The target is an HD domain-containing protein from Eubacteriales, and the sequence shown may be only one domain of it.

Target sequence: MMNNFTEQDRIEQFKKVMKPCMPYKFHWEFVDILKEKGFFTAPASIHHHGAYSGALFDHSLAVTNSLLSLTKRLELKWQDERSPLIVGMFHDLCKVDNYTRTDNEAWEYNNATLLPGHGDKSVIMLQQYMRLTEEEMLCIRWHMGAFDDKENWNSYGRAVTNFPNVLYTHTADMIAARILGV

Starting binder, a 63-residue minibinder: MEEEILEKAFEKYERALERLVEALKNSDDKKVLKKAADEYSKAERKLRELLPRLYDEEERRKR

Backbone model:
């Protein structure tokens, strides 16, 4: 059960999964930064099965694995070989500070955050530490797909048309969240 | 009417996704996987093309 994993267990699994990115200028110092930001302890939501310590990482890992499976099984073409790992692992990076623990060990929204957003926030945060390709930025920015805000639907549509992996990033997210339960 | 069109389009999209996931779980046949992926992509495209038209129509009514 992923619920019994420690923070260190999740950090070690992260390193194992992301090892193939090392030739593409992924730096292990970033692991310490992610730990400090709460990437390995944050929940994925305040409700349902994502409301536990570590759920954000567990969800991000599930999306990464689903995207790798889709890439292999559907022979998806990426501009950079690292990209399914980067996109899957960090699409929800925005959530590291979305929630705070209550006195009753539940989770609630953090009203003190200085940077609002979702996929766009994840892109802004990630770009502080690495240079993203255009495809990576668009996959992360539009990972909510048809569930993004109405005013963004035209932009999402153009992104999928020009970068089909935007669709499959959203698909991997849906597989993890709705079908796998993480 | 607008909500019914959206609900039906999302339902078709989600059903196509379920079929793709089922094919991925149960088959290594490239023809089966490609057919499921094509059907999913078509359902998503129809949803994607419908959403902007409904949003643009809603924006006009607010004026």
């Amino acid at each position: 059960m992923m619920n019994n994993f420690t923070e260190q267990d999740r950090i070690e699994q992260f390193k194992k999964v992301m090892k193939p990115c090392m030739p593409y200028k992924f730096h292990w110092e970033f692991v310490d930064i992610l730990k400090e930001k709460g990437f390995f302890t944050a929940p994925a939501s305040i409700h349902h099965h994502g409301a536990y310590s570590g759920a954000l990482f567990d969800h991000s890992l599930a999306v990464t694995n689903s995207l790798l499976s889709l890439t292999k099984r559907l022979e998806l073409k990426w501009q950079d070989e690292r990209s399914p790992l980067i996109v899957g692992m960090f699409h929800d990076l925005c959530k590291v500070d979305n929630y705070t623990r209550t006195d009753n060990e539940a989770w609630e929204y953090n009203n003190a955050t200085l940077l609002p957003g979702h996929g766009d926030k994840s892109v802004i945060m990630l770009q502080q530490y690495m240079r993203l390709t255009e495809e990576e930025m668009l996959c992360i920015r539009w990972h909510m797909g048809a569930f993004d805000d109405k005013e963004n639907w035209n932009s999402y549509g153009r992104a999928v048309t020009n970068f089909p992996n935007v669709l499959y990033t959203h698909t991997a997210d849906m597989i993890a969240a709705r079908i796998l339960g993480v | 009417m607008e909500e019914e069109i959206l609900e039906k389009a999302f339902e078709k999209y989600e059903r196509a996704l379920e079929r793709l996931v089922e094919a991925l779980k149960n088959s290594d046949d490239k023809k089966v996987l490609k057919k499921a992926a094509d059907e999913y992509s078509k359902a998503e495209r129809k949803l994607r093309e419908l959403l902007p038209r409904l949003y643009d129509e809603e924006e006009r009514r607010k004026r």

All structures described here, and all effects on binding, were computed by a structure prediction model; none was measured in a laboratory.

The first design took the starting binder as the baseline and made one change, leucine 33 to valine. Leu33 sat in the binder's second helix, where it packed against the target's Arg73. For this change, the model expected binding to fall. No reliable placement of Val33 against the target came with that prediction, so its contacts could not be read. Valine is also hydrophobic but smaller, so it may have covered Arg73 less well. The baseline stayed as it was.

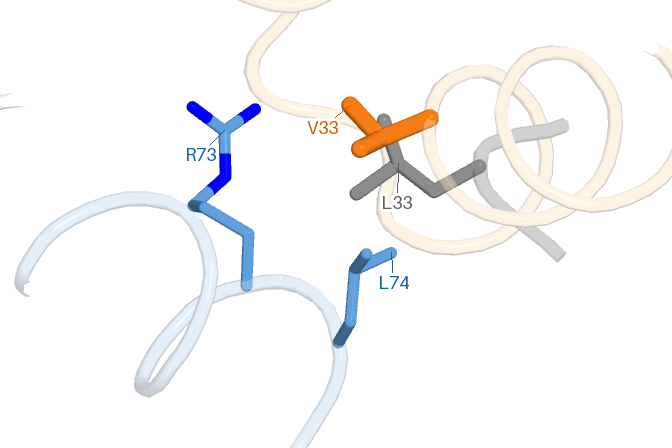
Binder leucine 33 to valine, with the old side chain in gray, the new one in orange, and the target's Arg73 and Leu74 in blue. Dashes in these pictures mark polar contacts in a single prediction; the text follows the consensus of the predictions, so the two can differ.

The next design changed arginine 48 to lysine. In the baseline, Arg48 lay on the second helix, packing on the target's Gly157 and Val160 and hydrogen bonding to its Thr161. The short version for lysine 48: likely much worse binding. The model did not settle on a clear position for the new side chain. Both residues are long and positively charged, so charge alone seems not to have been what mattered; lysine has fewer groups for hydrogen bonding, which may have counted against it. Arg48 was kept.

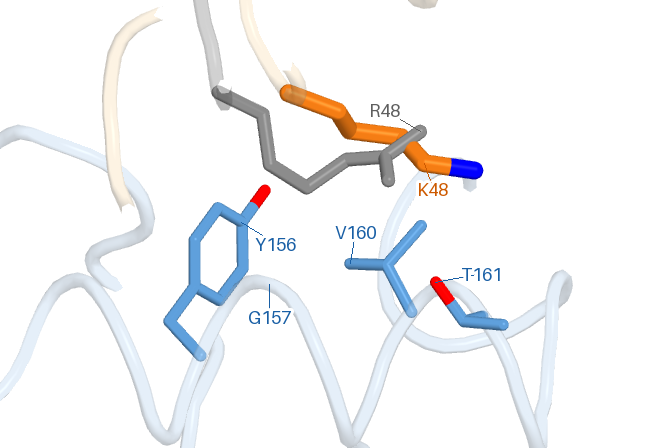
Binder arginine 48 to lysine, beside the target's Tyr156, Gly157, Val160 and Thr161.

Another design changed tyrosine 40 to leucine. Tyr40, in the middle of the second helix, packed on the target's Leu167 and Thr171 and also hydrogen bonded to Thr171. Looking at leucine 40, the predicted verdict on binding was unfavorable. Its contacts were too uncertain to describe. Leucine could still offer a greasy surface, but it has neither an aromatic ring nor a hydroxyl, and losing one or both probably hurt. The baseline was unchanged.

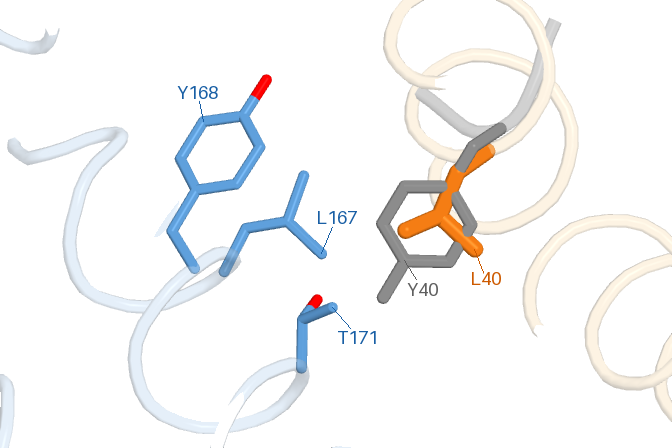
Binder tyrosine 40 to leucine, with the target's Leu167, Tyr168 and Thr171.

Arginine 48 to glutamate came next. The residue being replaced was the same Arg48 that packed on the target's Gly157 and Val160 and hydrogen bonded to Thr161. With glutamate 48 in place, the target was predicted to be engaged worse than by the baseline. Again, no dependable contacts could be assigned to the new residue. Glutamate reverses the charge and is shorter, yet the predicted loss was smaller than with lysine. The likelier explanation is therefore the loss of arginine's particular mix of reach and hydrogen bonding, rather than charge. The change was not kept.

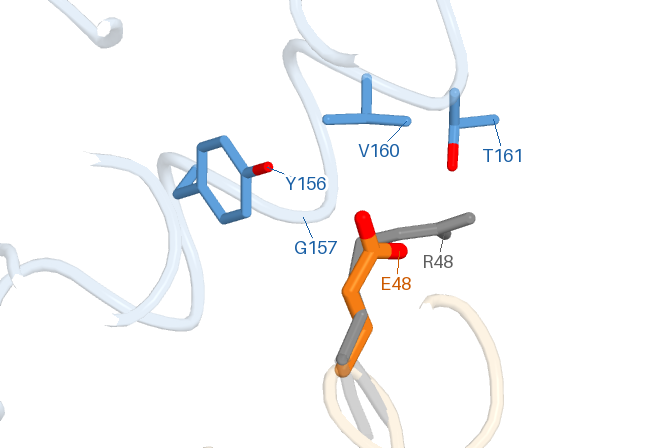
Binder arginine 48 to glutamate, near the target's Tyr156, Gly157, Val160 and Thr161.

The following design changed arginine 48 to glutamine, giving up the same packing on Gly157 and Val160 and the same hydrogen bond to Thr161. For this change, the model expected binding to fall. Where Gln48 would sit was left unresolved. Glutamine is neutral and can hydrogen bond, but it is shorter than arginine, so polarity without the full reach was perhaps not enough. Arg48 remained in the baseline.

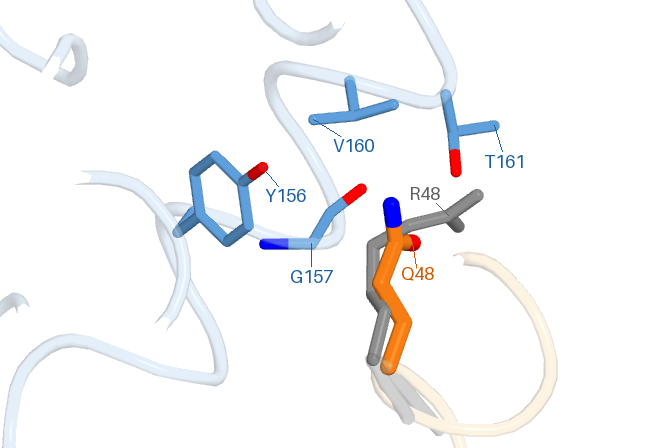
Binder arginine 48 to glutamine, facing the target's Tyr156, Gly157, Val160 and Thr161.

Aspartate 28 to glutamate was a subtler change. Asp28 sat in the loop between the binder's helices and formed a salt bridge with the target's Arg73. The short version for glutamate 28: likely worse binding. The prediction gave no trustworthy view of the new contact. The negative charge was retained, so the extra length of glutamate may have suited this spot poorly. Asp28 stayed.

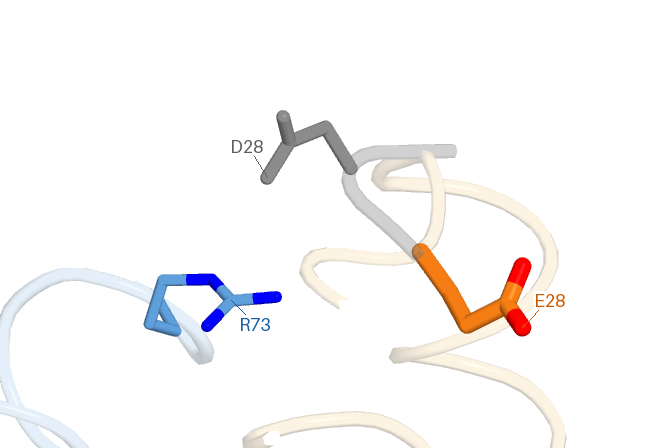
Binder aspartate 28 to glutamate, with the target's Arg73.

The next design changed lysine 25 to leucine. Lys25, in the first helix, had no steady contact with the target. Looking at leucine 25, the predicted verdict on binding was unfavorable. No well-defined contact appeared for the leucine either. The change swapped a charged side chain for a hydrophobic one, but the contacts do not explain why that should have cost binding. The baseline kept Lys25.

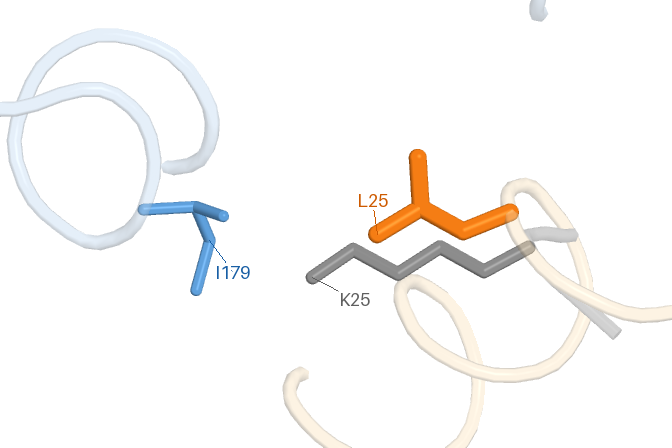
Binder lysine 25 to leucine, with the target's Ile179 drawn nearby.

Then came leucine 51 to lysine. Leu51 was on the second helix, packed against the target's Ala146 and Trp153. With lysine 51 in place, the target was predicted to be engaged better than by the baseline. The lysine side chain hydrogen bonded to the backbone of Ala146 and still packed on Trp153, while the binder's Tyr13 gained packing on Ala146. A long side chain with a polar end could plausibly serve both purposes at once. This design became the new baseline, so Lys51 was carried forward.

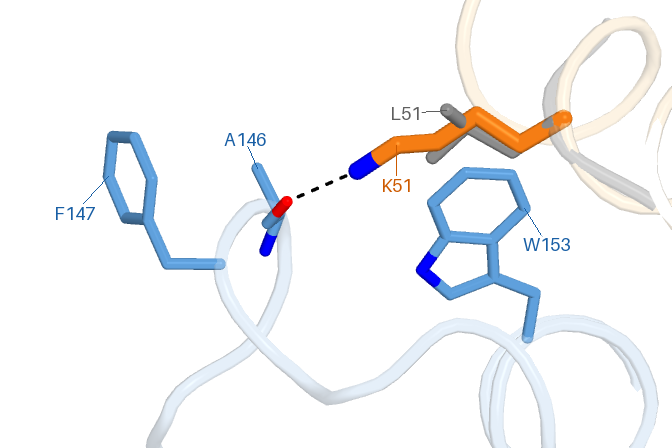
Binder leucine 51 to lysine, beside the target's Ala146, Phe147 and Trp153.

On that baseline, tyrosine 40 was changed to arginine. Tyr40 was still packing on the target's Leu167 and Thr171 and hydrogen bonding to Thr171. For this change, the model expected binding to fall sharply. Arg40 had no position firm enough to interpret. Arginine can hydrogen bond, but it is charged and lacks an aromatic ring, which probably made it a poor partner for the hydrophobic Leu167. Tyr40 was kept.

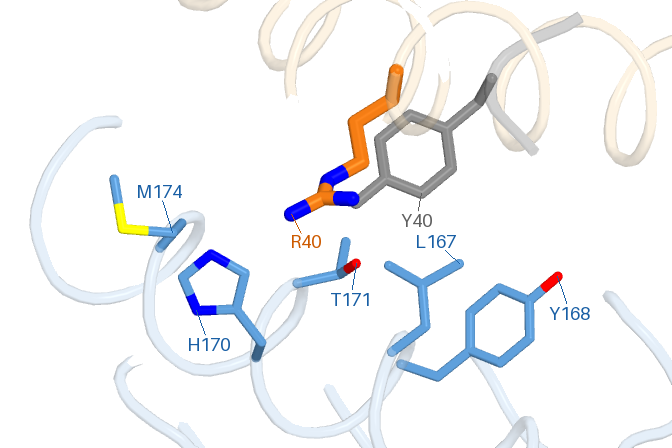
Binder tyrosine 40 to arginine, with the target's Leu167, Tyr168, His170, Thr171 and Met174.

The next design changed leucine 20 to valine. Leu20, in the first helix, made no steady contact with the target. The short version for valine 20: likely much worse binding. Nothing clear could be read about the valine's surroundings. Since the original side chain was not a steady part of the interface, the contacts do not account for so large a predicted loss. The smaller valine may have disturbed the binder itself, but that is only a guess. Leu20 stayed.

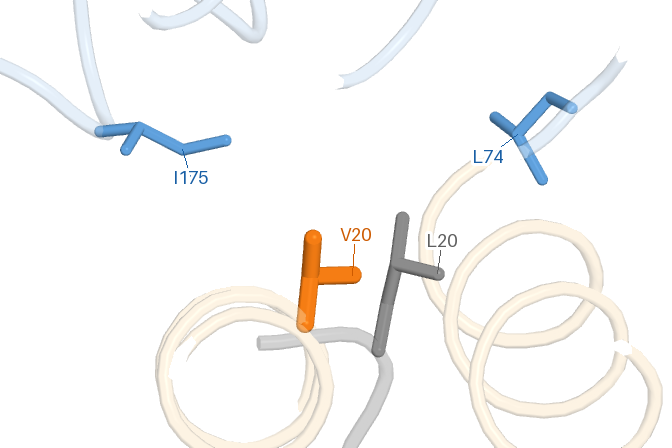
Binder leucine 20 to valine, with the target's Leu74 and Ile175.

Arginine 48 to phenylalanine followed, replacing a side chain that packed on the target's Gly157 and Val160 and hydrogen bonded to Thr161. Looking at phenylalanine 48, the predicted verdict on binding was strongly unfavorable. The ring's position could not be determined with confidence. Phenylalanine adds aromatic bulk but cannot make a side-chain hydrogen bond, so losing the link to Thr161 may have been costly. The baseline did not move.

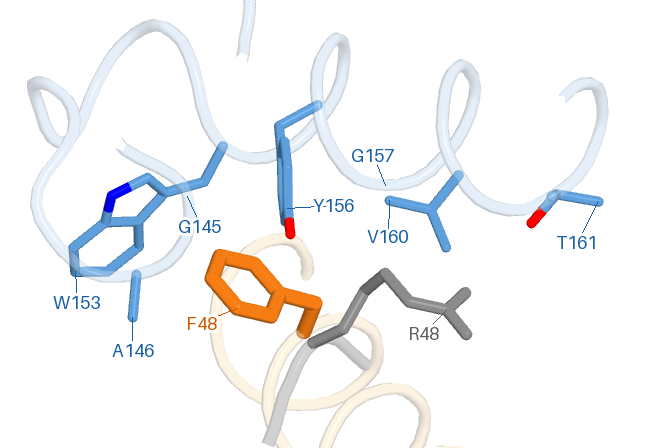
Binder arginine 48 to phenylalanine in the design carrying lysine 51, with the target's Gly145, Ala146, Trp153, Tyr156, Gly157, Val160 and Thr161.

Arginine 48 to tyrosine put a ring with a hydroxyl at the same place, again in exchange for the contacts with Gly157, Val160 and Thr161. With tyrosine 48 in place, the target was predicted to be engaged worse than by the baseline. This time the contacts were readable: Tyr48 packed on the target's Trp153, Tyr156 and Gly157. Elsewhere, the binder's Leu24 gained packing on Leu70 and its Glu44 on Tyr156, but Tyr13 lost its packing on Ala146 and Met174. The new aromatic contacts apparently did not make up for the missing hydrogen bond to Thr161 and the losses around Tyr13. Arg48 was retained.

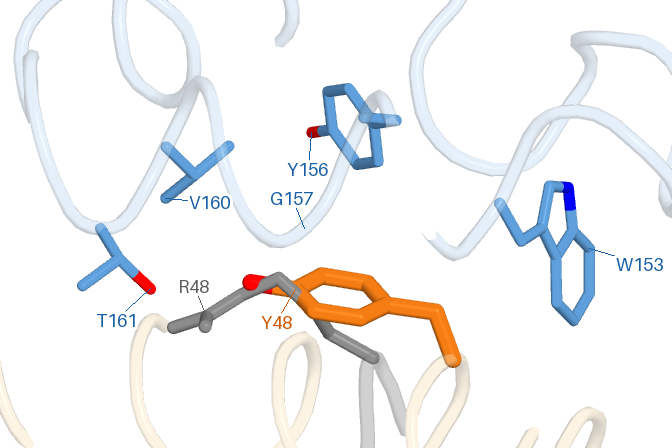
Binder arginine 48 to tyrosine, near the target's Trp153, Tyr156, Gly157, Val160 and Thr161.

The next design changed lysine 51 to asparagine. In the baseline, Lys51 hydrogen bonded to the backbone of the target's Ala146 and packed on Trp153. For this change, the model expected binding to fall. Asn51 kept the packing on Trp153 but not the hydrogen bond, and the binder as a whole shifted on the target. Asparagine is polar but much shorter, so it may simply have been unable to reach. Lys51 stayed.

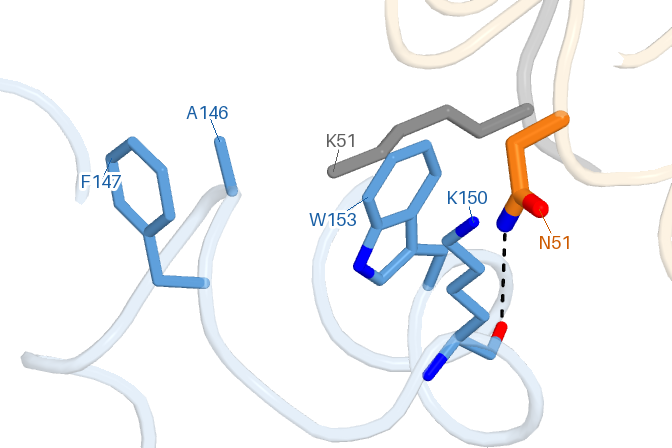
Binder lysine 51 to asparagine, with the target's Ala146, Phe147, Lys150 and Trp153.

Leucine 17 to phenylalanine moved attention to the first helix, where Leu17 packed on the target's Met174. The short version for phenylalanine 17: likely much better binding. Phe17 packed on Thr171, Met174, Ile175, Arg178 and Ile179. The gain was not free of cost, because Tyr13 lost its hydrogen bond to His170 and its packing on Ala146 and Met174. The larger aromatic side chain probably filled this mostly hydrophobic patch more fully. The baseline now carried both Phe17 and Lys51.

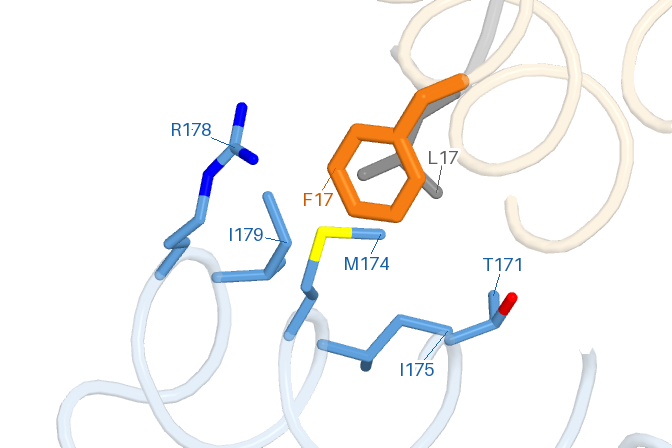
Binder leucine 17 to phenylalanine, among the target's Thr171, Met174, Ile175, Arg178 and Ile179.

Proline 52 to glycine came next. Pro52, on the second helix beside Lys51, packed on the target's Trp153. Looking at glycine 52, the predicted verdict on binding was favorable. Gly52 itself had only marginal contact with Asn154. Around it, Phe10 gained packing on Phe147, and Tyr13 regained its packing on Ala146 and its hydrogen bond to His170. In return, Phe17 lost contact with Ile179, Arg48 with Tyr156, and Tyr55 with Trp153. Glycine is smaller and more flexible than proline, which may have let the binder settle differently. Gly52 joined the baseline.

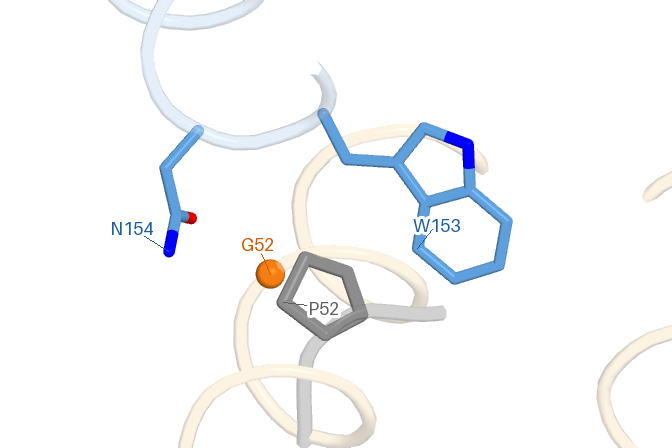
Binder proline 52 to glycine, with the target's Trp153 and Asn154.

Arginine 48 to phenylalanine was then made on this newer baseline, where Arg48 still packed on Gly157 and Val160 and hydrogen bonded to Thr161. With phenylalanine 48 in place, the target was predicted to be engaged about as well as by the baseline. Phe48 packed on the target's Ala146, Trp153 and Tyr156, while the binder's Arg45 gained hydrogen bonds to Thr161 and to the backbone of Gly157. Those new bonds may have compensated for the ones phenylalanine cannot make. With no predicted gain, Arg48 was kept.

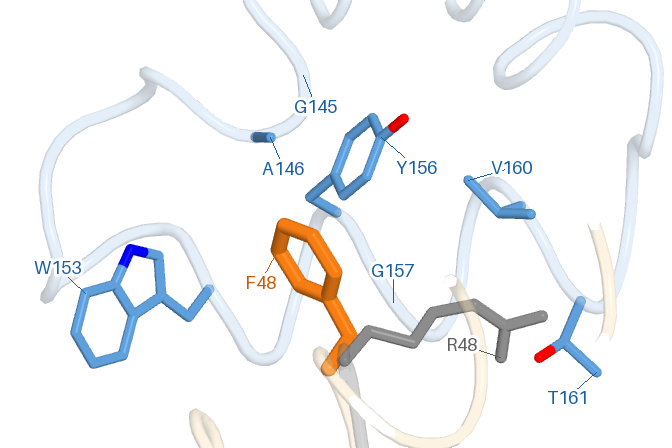
Binder arginine 48 to phenylalanine in the design carrying phenylalanine 17, lysine 51 and glycine 52, with the target's Gly145, Ala146, Trp153, Tyr156, Gly157, Val160 and Thr161.

Glutamate 44 to leucine replaced a second-helix residue that packed on the target's Leu167. For this change, the model expected binding to fall sharply. Leu44 packed on both Tyr156 and Leu167, while Phe17 lost its contact with Arg178. The local contacts do not explain so large a drop, since the leucine touched more of the target than the glutamate had. Removing a negative charge may have mattered, but this design cannot show that. Glu44 stayed.

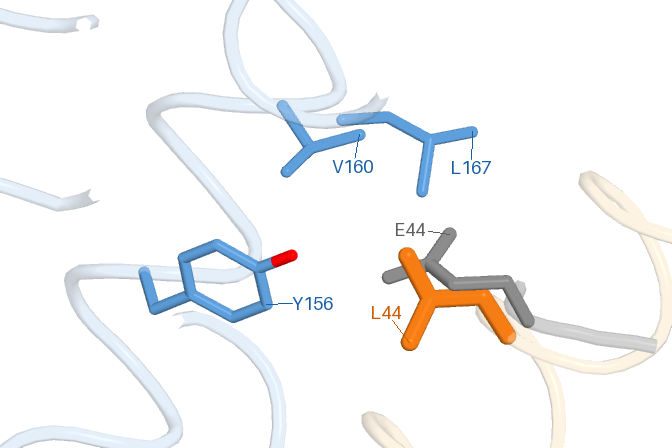
Binder glutamate 44 to leucine, near the target's Tyr156, Val160 and Leu167.

The best design overall was therefore the starting binder with leucine 17 changed to phenylalanine, leucine 51 to lysine and proline 52 to glycine. It was predicted to bind far better than the start.

Final binder: MEEEILEKAFEKYERAFERLVEALKNSDDKKVLKKAADEYSKAERKLRELKGRLYDEEERRKR

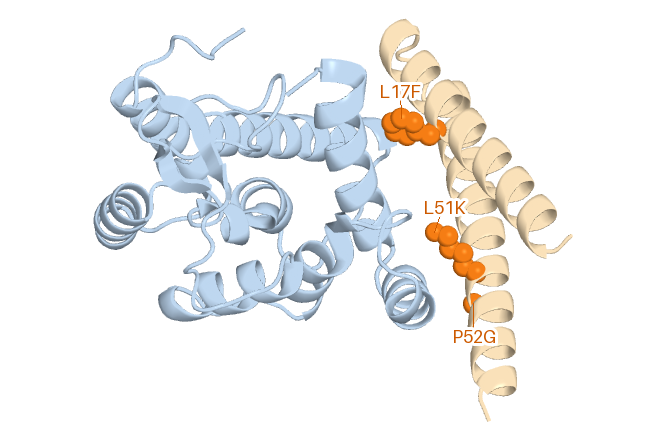
The whole final complex, with the target in pale blue, the binder in pale orange, and the changed side chains at positions 17, 51 and 52 as orange spheres.

What did this target seem to want? In the first helix, the predictions favored a large aromatic side chain at position 17, set against Thr171, Met174, Ile175 and Arg178. Nearby, Tyr13 packed on Ala146 and hydrogen bonded to His170, and Glu14 paired with Arg178, although neither position was varied.

In the second helix, position 40 favored tyrosine, which combines a ring with a hydroxyl; leucine and arginine were both predicted to be worse. Position 51 favored a long side chain with a polar end, able to reach the backbone of Ala146 while packing on Trp153. Leucine lacked the polar end and asparagine the length. At position 52, glycine was preferred to proline, perhaps through adjustments elsewhere rather than any contact of its own.

Position 48 favored arginine, but the lesson depends on context. Lysine, glutamate, glutamine and tyrosine were all predicted to weaken binding. Phenylalanine did so in one baseline and was tolerated in a later one that differed at both positions 17 and 52, so neither change can be credited alone.

Around Arg73, the predictions favored leucine at 33 and aspartate at 28; a smaller hydrophobic residue or a longer acid was expected to cost binding. Lys30 and Glu58 offered matching charges to Glu75 and Lys150, but were not tested.

The predictions also advise against trading Glu44 for leucine merely to gain hydrophobic contact, and against assuming that residues without steady target contacts, such as Leu20 and Lys25, are free to change.